User: The target is an ArsR family transcriptional regulator, and the binder is a nanobody.

Target sequence: MLRQWANSVVRIETEKRRLEILEYLLGTPGYEAAASLLRLNCQRLGVPSTMDQTIAALQWLEEQELITVRRHADEIIARITLDGREVADGTRTVPGVMRPDP

Starting nanobody: QVQLQESGGGLVQPGGSLRLSCAASGFTFSSYWMYWVRQAPEKGLEWVSVIDPSGSNTYYADSVKGRFTVSRDNAKNTLYLQMNSLKPEDAAQYYCAKEREGTRNLWIDVRGQGTQVTVSS

Here is the predicted structure of the unmutated complex.
Amino acid sequence: MLRQWANSVVRIETEKRRLEILEYLLGTPGYEAAASLLRLNCQRLGVPSTMDQTIAALQWLEEQELITVRRHADEIIARITLDGREVADGTRTVPGVMRPDP
Amino acid sequence: QVQLQESGGGLVQPGGSLRLSCAASGFTFSSYWMYWVRQAPEKGLEWVSVIDPSGSNTYYADSVKGRFTVSRDNAKNTLYLQMNSLKPEDAAQYYCAKEREGTRNLWIDVRGQGTQVTVSS
């Protein structure tokens, strides 16, 4: 019971974190942002996020081709792809990303 | 109309210090999260620091943590960035920005003309 509840919370938070990252990138001029800022934004929006969790979300999104990732110095920079923009605005649904509110 | 005016940039040697200022007008400065961001010629826009409306919580990009300090004076509608131990990679045009209205997301809304920071030996 507690294990199933804990797994459900982790899944919901993981899927919401992925959506919040895409929404942030869509709304940012230049369509890119540093992972540290994405983490801060997720935390402000109520999704507890460590840097490791944030990086894991970026890796997953990149594997789905919803973002691209590059490294500059000690910064990880994510940029949303055209496919990612469709997921962020709700035009397209991808399993593993929470659907945006209408 | 929202106006942000950056100042305090200049030429400095590595290891030096600069203090940037951002004068704000046209909005209730004390109600908004404020940013410092920077742009170097071969790089995209990079966030540097964020400060909440009260000034109680500050956040920094990893590349500047421990060297830069953001602050605000809500009575003077002014945002500050104290930059110490400057490195050549800190050279950029620096902008202040306000969070976007109508959302809890930390989106950047308005930038001024910026102020140039040059670090050279």
């Amino acid at each position: 019971m507690l294990r199933q509840w804990a797994n459900s919370v982790v899944r919901i938070e993981t899927e919401k974190r992925r959506l919040e990252i895409l929404e942030y990138l869509l709304g940012t001029p230049g369509y890119e942002a540093a992972a540290s800022l994405l983490r801060l934004n997720c935390q402000r929006l109520g999704v507890p996020s460590t840097m490791d969790q944030t990086i894991a979300a970026l890796q997953w999104l990149e594997e789905q081709e919803l973002i691209t990732v590059r490294r500059h110095a000690d910064e990880i920079i994510a940029r949303i792809t055209l496919d990612g923009r469709e997921v962020a605005d709700g035009t397209r649904t991808v399993p593993g990303v929470m659907r945006p509110d209408p | 109309q929202v106006q942000l005016q950056e100042s305090g940039g200049g030429l400095v040697q590595p290891g030096g210090s600069l203090r940037l200022s951002c004068a704000a007008s046209g909005f209730t400065f004390s109600s908004y999260w404020m940013y410092w961001v920077r742009q170097a010629p071969e790089k995209g826009l990079e966030w540097v620091s964020v400060i909440d409306p009260s000034g109680s919580n500050t956040y920094y990009a990893d590349s500047v943590k421990g060297r830069f300090t953001v602050s605000r004076d809500n009575a003077k509608n002014t945002l500050y960035l104290q930059m110490n131990s400057l490195k050549p990679e800190d050279a950029a045009q620096y902008y202040c920005a306000k969070e976007r209205e109508g959302t809890r997301n930390l989106w950047i809304d308005v930038r001024g003309q910026g102020t140039q920071v040059t670090v050279s030996s």

Where do they meet?

Expert: The site is mostly helical, including target Y24, S36, L37, L40, N41 and R44. The nanobody reaches it with all three CDR loops and part of its framework. Numbering is sequential along each chain, without an antibody scheme. Every structure here is a computed model, and every outcome a prediction rather than a measurement.

User: In CDR3, binder R104 hydrogen-bonds through its backbone to target R44, and also bonds to that residue's backbone. Would R104D be considered affinity-maturing?

Expert: No, predicted affinity stays about flat. Aspartate keeps the bond made by the binder's backbone and loses the other, suggesting that the arginine side chain adds little. The starting design stays.

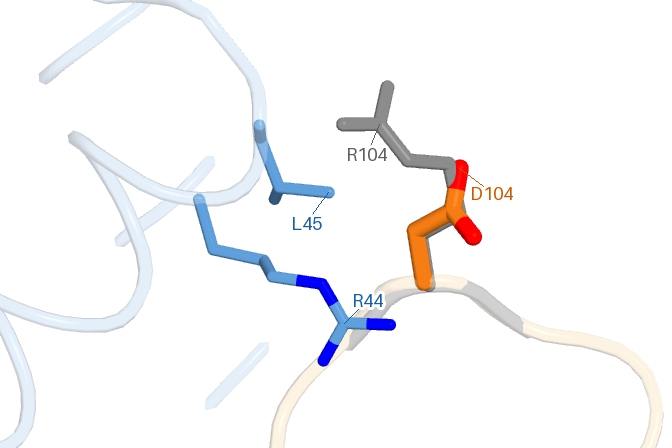
R104D beside target R44 and L45, with the old side chain gray, the new one orange and target residues blue. The close-ups each come from a single predicted structure, whose polar contacts are dashed; the description keeps to bonds found in a majority of the models.

User: Binder N105, also in CDR3, hydrogen-bonds to target N41. Rate N105Q: helps, hurts, or neutral?

Expert: It hurts predicted binding and is dropped. The variant has no reliable placement, so its contacts are unknown. Glutamine carries the same amide one carbon farther out, and may overshoot its partner.

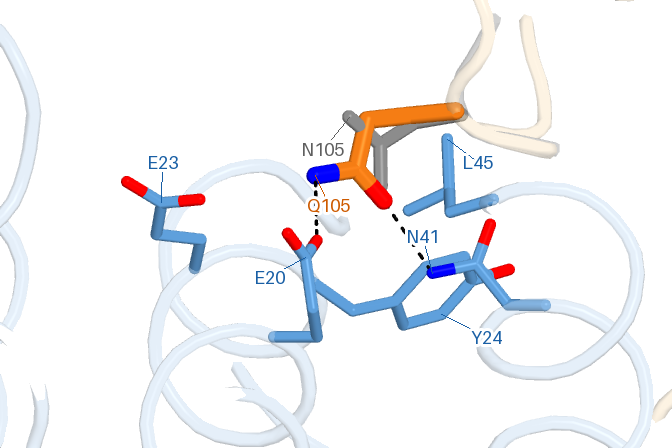
N105Q with target Y24, N41 and L45.

User: CDR3 residue L106 rests against target L40 and R44, while its backbone hydrogen-bonds to target Y24 and N41. With L106I, would binding suffer?

Expert: Yes, predicted binding suffers greatly, so leucine stays. No dependable arrangement emerges. Isoleucine is just as hydrophobic but branches next to the backbone, which could disturb those backbone bonds.

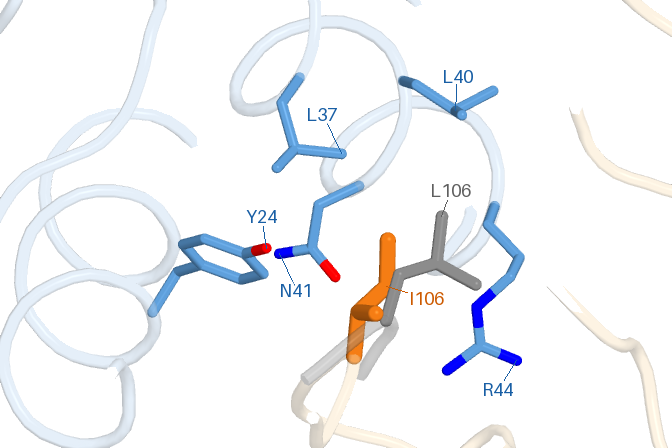
L106I among target Y24, L40, N41 and R44.

User: Next to that leucine, binder W107 lies against target Y24 and G27 and hydrogen-bonds to the Y24 backbone. Characterise the effect of L106M/W107F.

Expert: Favourable: predicted binding improves, making this the best design so far. M106 keeps leucine's contacts and adds packing against target N41. F107 loses tryptophan's hydrogen bond but covers target Y24, G27 and now T28. Elsewhere, binder D62 loses a backbone bond to target E75. Flexible methionine and a smaller ring may fit more snugly, though neither replacement can be credited alone.

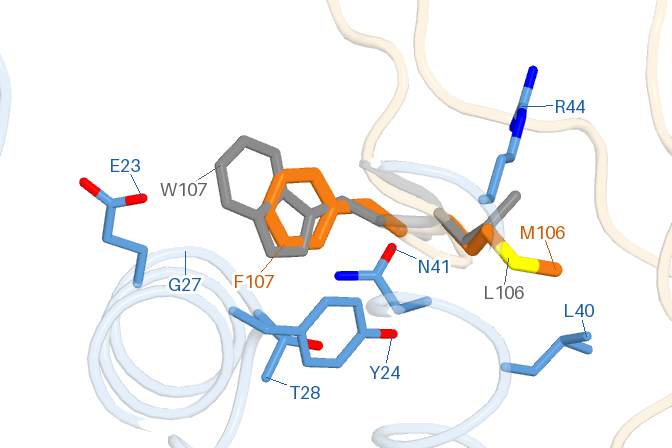
L106M/W107F with target Y24, G27, T28, L40, N41 and R44.

User: From that design, N105L/F107N replaces the amide bonded to target N41 and the ring covering target Y24, G27 and T28. Does it mature affinity?

Expert: No, it sharply erodes predicted affinity and is set aside. The binding geometry is uncertain. Plausibly, each position gets unsuitable chemistry: leucine's side chain cannot hydrogen-bond, and asparagine offers little nonpolar surface.

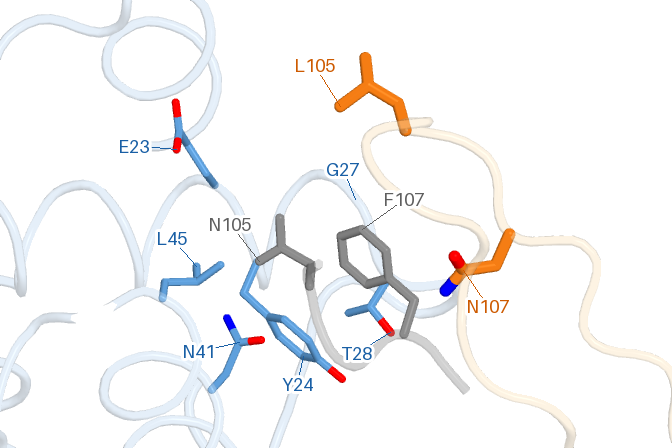
N105L/F107N laid onto the earlier design's pose, near target Y24, G27, T28 and N41.

User: How would you rate F107S alone, which replaces the ring lying on target Y24, G27 and T28?

Expert: It hurts badly in the prediction, so phenylalanine stays. No new contacts can be trusted, but small, polar serine probably leaves that patch uncovered.

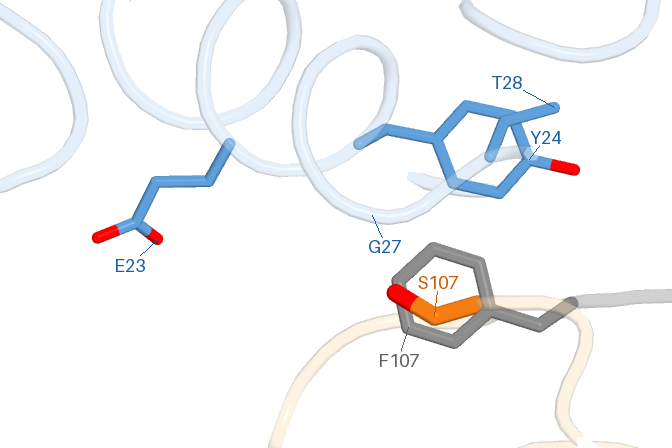
F107S beside target E23, Y24, G27 and T28.

User: In CDR1, W33 leans on target R44. If W33Y/F107L were made, also replacing the ring on target Y24, would binding suffer?

Expert: Yes, it is expected to suffer severely, and the pair is discarded. The complex is too uncertain to inspect. Both side chains shrink, so lost packing is plausible, but this step cannot separate their effects.

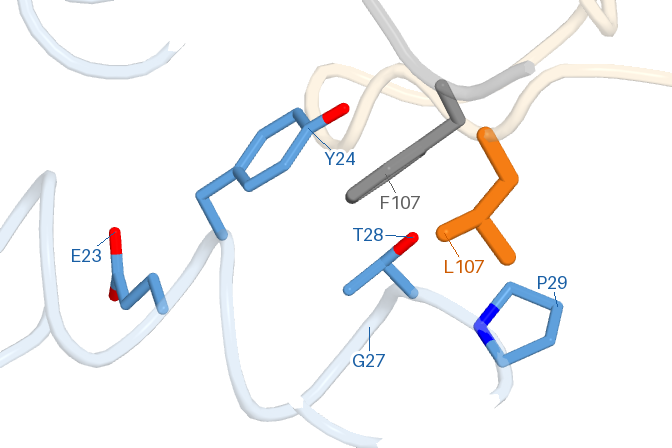
F107L from this pair, laid onto the earlier design's pose, near target Y24, G27 and T28.

User: CDR3 residue R100 hydrogen-bonds to the backbone of target G27, which binder F107 also touches. What is the effect of R100A/F107S?

Expert: Strongly unfavourable: modelled binding suffers, with no clear placement, and neither replacement is kept. F107S alone already causes a large drop, so this says little about R100.

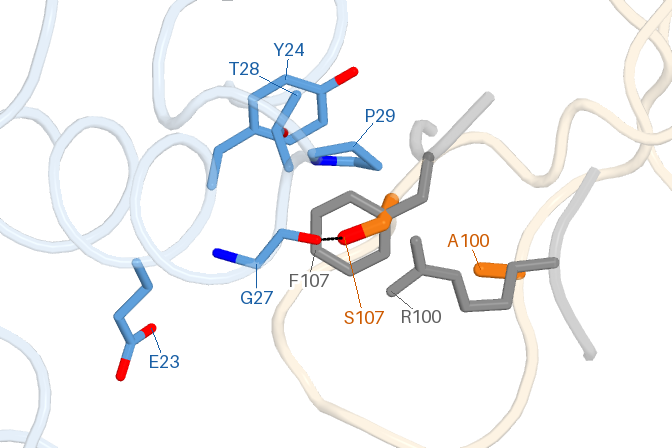
R100A/F107S with target Y24, G27, T28 and P29.

User: F107L by itself puts leucine where the binder's ring meets target Y24, G27 and T28. Would that count as an affinity-maturing change?

Expert: No, computed affinity falls steeply, and F107 is retained. The model cannot settle on how this variant sits. Hydrophobicity alone seems insufficient here: a flat ring can lie close along a tyrosine and the exposed backbone of a glycine, which branched leucine may be unable to do. This replacement could also account for the drop with W33Y/F107L, leaving the effect of W33Y unknown.

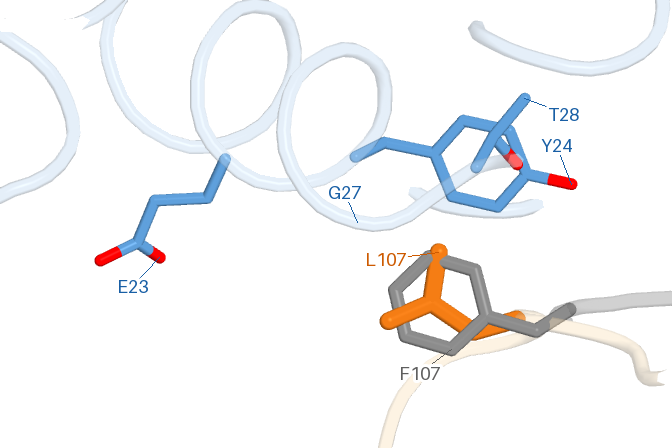
F107L beside target E23, Y24, G27 and T28.

User: Binder N105 bonds to target N41, and binder M106 nestles against target L40, N41 and R44. Does N105V/M106I help, hurt, or do neither?

Expert: It hurts predicted binding heavily and is dropped. The contacts are unresolved. Valine removes the amide, and both new residues branch beside the backbone, perhaps straining the loop, as L106I suggests.

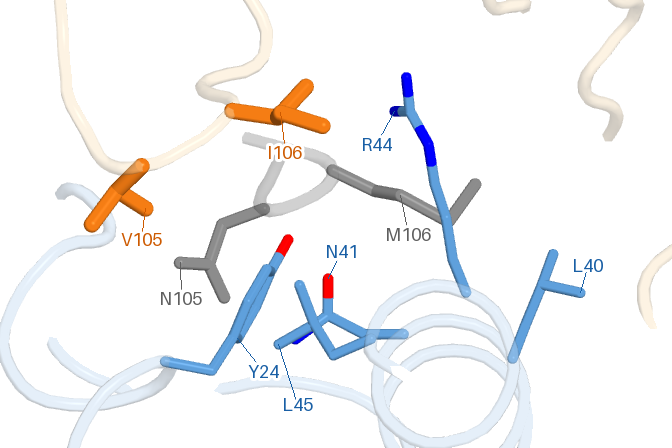
N105V/M106I laid onto the earlier design's pose, near target Y24, L40, N41 and R44.

User: In CDR2, Y59 rests on target L40. If Y59K/F107Y were made, also changing the ring against target Y24, G27 and T28, would binding suffer?

Expert: Yes, a large loss is predicted, so the best design so far is unchanged. The variant's position on the target is unclear. Lysine brings a charge toward a nonpolar leucine, while tyrosine adds a hydroxyl that may find no room or partner. Either or both could be responsible.

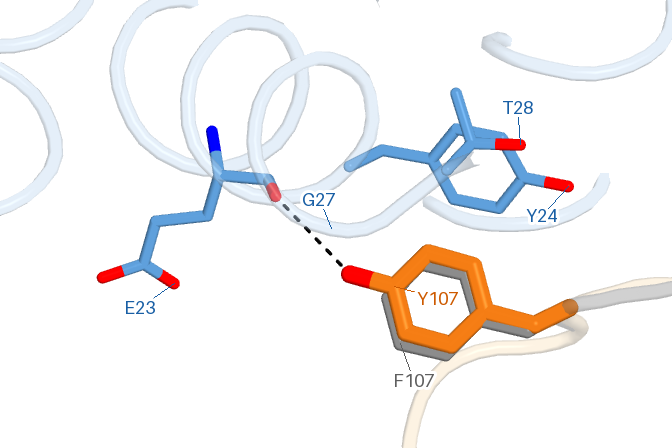
F107Y from this pair, with target E23, Y24, G27 and T28.

User: N105F/F107L changes the binder's hydrogen-bond partner for target N41 along with its ring on target Y24. How would you characterise that?

Expert: Very unfavourable: predicted binding suffers and the pair is left behind. There is no trustworthy geometry to read. A bulky ring at 105 may crowd a polar contact, but F107L is damaging enough alone that the cost of N105F cannot be judged.

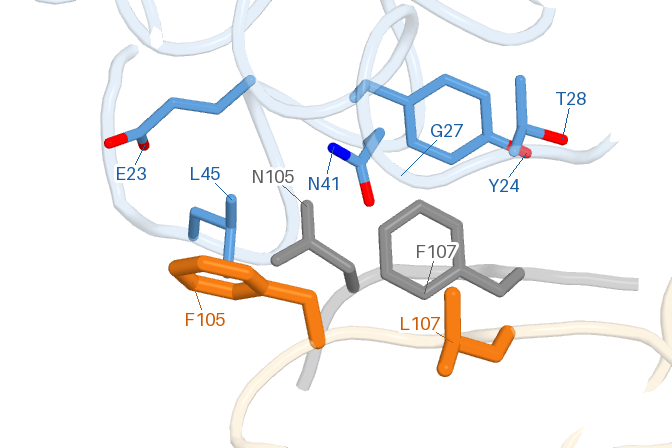
N105F/F107L laid onto the earlier design's pose, near target Y24, G27, T28 and N41.

User: Farther along CDR3, I108 only grazes target Y24 and L37. Does I108M mature affinity?

Expert: No, modelled affinity is about the same, and isoleucine stays. Methionine does settle against target L37, and binder framework residue K43 gains a hydrogen bond to target H72. Added contacts need not bring a net gain, perhaps because holding a flexible side chain still has its own cost.

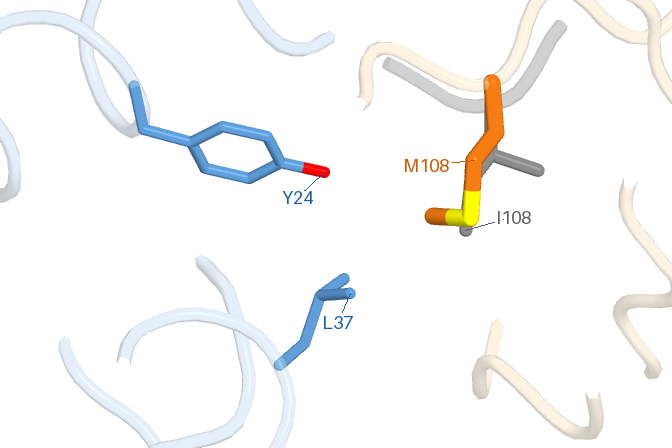
I108M with target Y24 and L37.

User: CDR2 residue V50 makes only glancing contact with target L40. How does V50I rate?

Expert: It helps predicted binding and joins L106M/W107F in the best design so far. Isoleucine brushes target L37 as well as L40. Both contacts are light, but the extra carbon may fill a little empty space beside these two leucines.

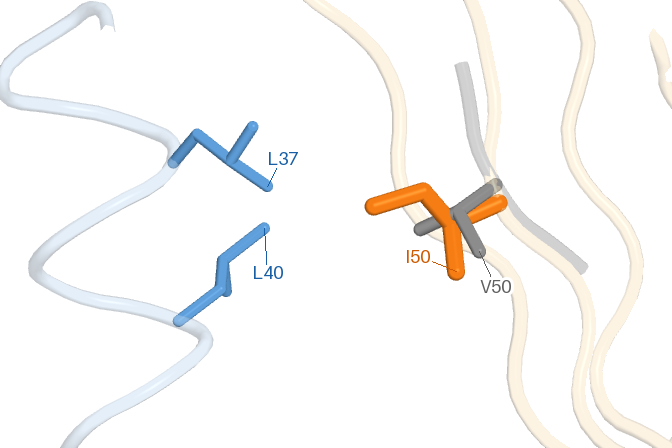
V50I with target L37 and L40.

User: In that design, binder Y59 lies on target L40, and binder R104 has its backbone-mediated bonds with target R44, whose positive charge sits near its own. With Y59H/R104Y, would binding suffer?

Expert: Yes, computed binding weakens greatly, and neither is carried forward. No firm picture of the contacts emerges. Any relief from separating like charges is apparently outweighed. Since position 104 accepts aspartate, suspicion falls on the smaller, more polar histidine at 59, though a bulky tyrosine at 104 could also interfere.

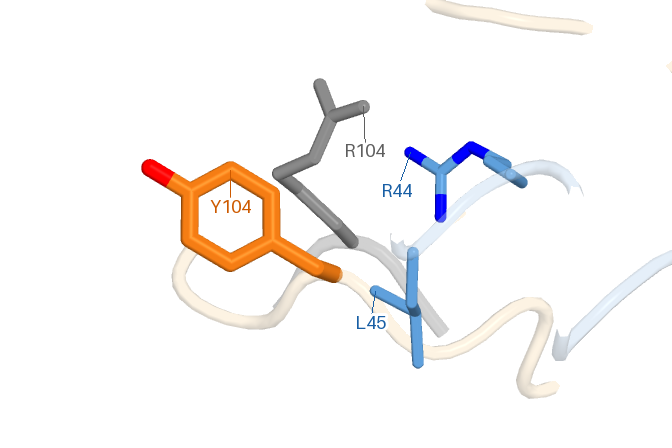
R104Y from this pair, beside target R44 and L45.

User: Binder W33 lies against target R44, and binder F107 against target Y24, G27 and T28. Characterise W33E/F107V.

Expert: Highly unfavourable: predicted binding drops and the pair is rejected. Glutamate could in principle pair with the arginine, but the model is too uncertain to show it. Two aromatic surfaces vanish at once, and given the leucine result, valine at 107 might explain the loss by itself.

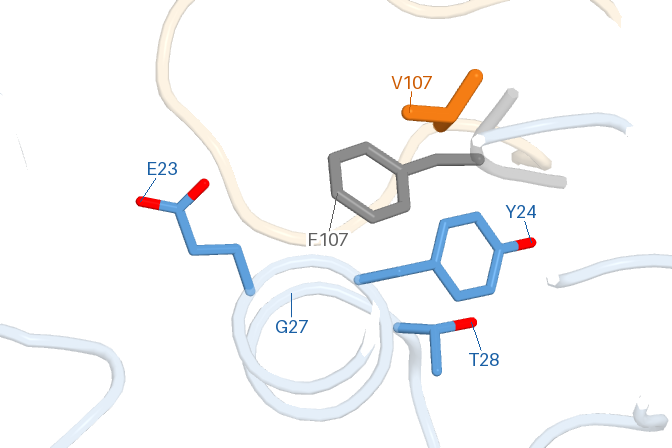
F107V from this pair, laid onto the earlier design's pose, near target Y24, G27 and T28.

User: Neither Y32 in CDR1 nor P53 in CDR2 touches the target consistently. Would Y32L/P53D be considered affinity-maturing?

Expert: Yes, it matures predicted affinity and gives the best design so far. Neither new residue makes a lasting contact either, so the interface does not explain the gain. An indirect effect on loop shape is possible, and the two replacements cannot be separated.

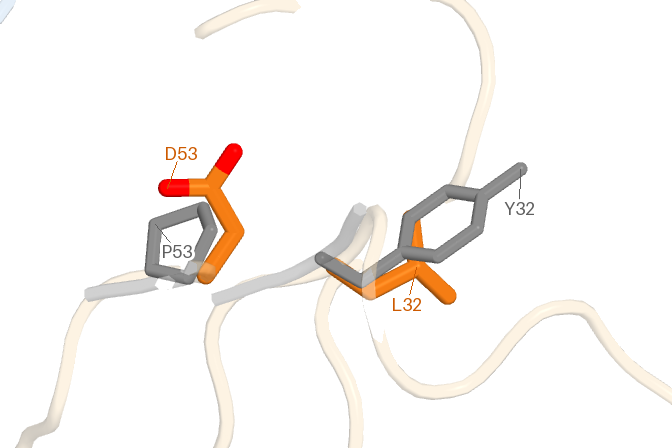
Y32L/P53D, with no target residue close enough to be drawn.

User: Which design comes out best overall?

Expert: The one carrying Y32L/V50I/P53D/L106M/W107F. It is predicted to bind far better than the starting nanobody, and its interface is modelled with confidence.

Final nanobody: QVQLQESGGGLVQPGGSLRLSCAASGFTFSSLWMYWVRQAPEKGLEWVSIIDDSGSNTYYADSVKGRFTVSRDNAKNTLYLQMNSLKPEDAAQYYCAKEREGTRNMFIDVRGQGTQVTVSS

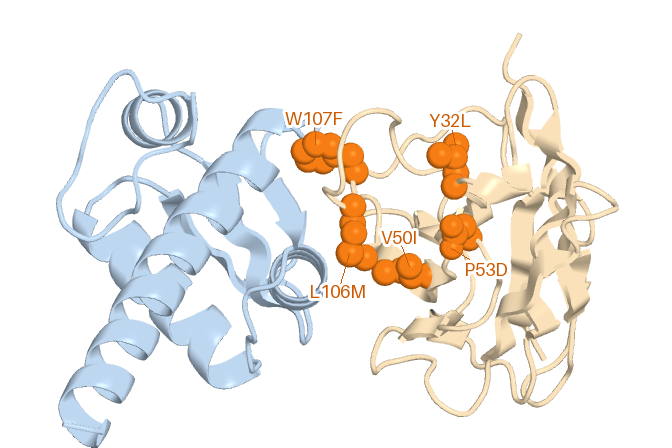
The whole final complex, with the target pale blue, the binder pale orange and side chains that differ from the start as orange spheres.

User: What does this target want from a binder?

Expert: The predictions favour a closely fitted CDR3. At binder position 105 they prefer asparagine, bonded to target N41, even over glutamine. At 106 they favour methionine or leucine against target L40 and R44, with the backbone bonded to target Y24 and N41. At 107 they favour a flat aromatic ring over target Y24 and G27, with phenylalanine alongside M106 the best combination tried.

Around that core, binder W33 packs against target R44 and binder E99 forms a salt bridge with it. Binder R100 bonds to the backbone of target G27, binder W47 covers target S36, L37 and L40, and binder Y59 rests on that same L40. No step tests these five individually. Isoleucine is preferred to valine at binder position 50, the L32 and D53 pair helps for unclear reasons, and positions 104 and 108 each tolerate the single replacement tried.

The predictions argue against isoleucine's early branching at 106, small or aliphatic side chains at 107, and lengthening the amide at 105. More tentatively, they discourage nonpolar residues at 105 and charged or more polar ones at 59, which appear only alongside other replacements.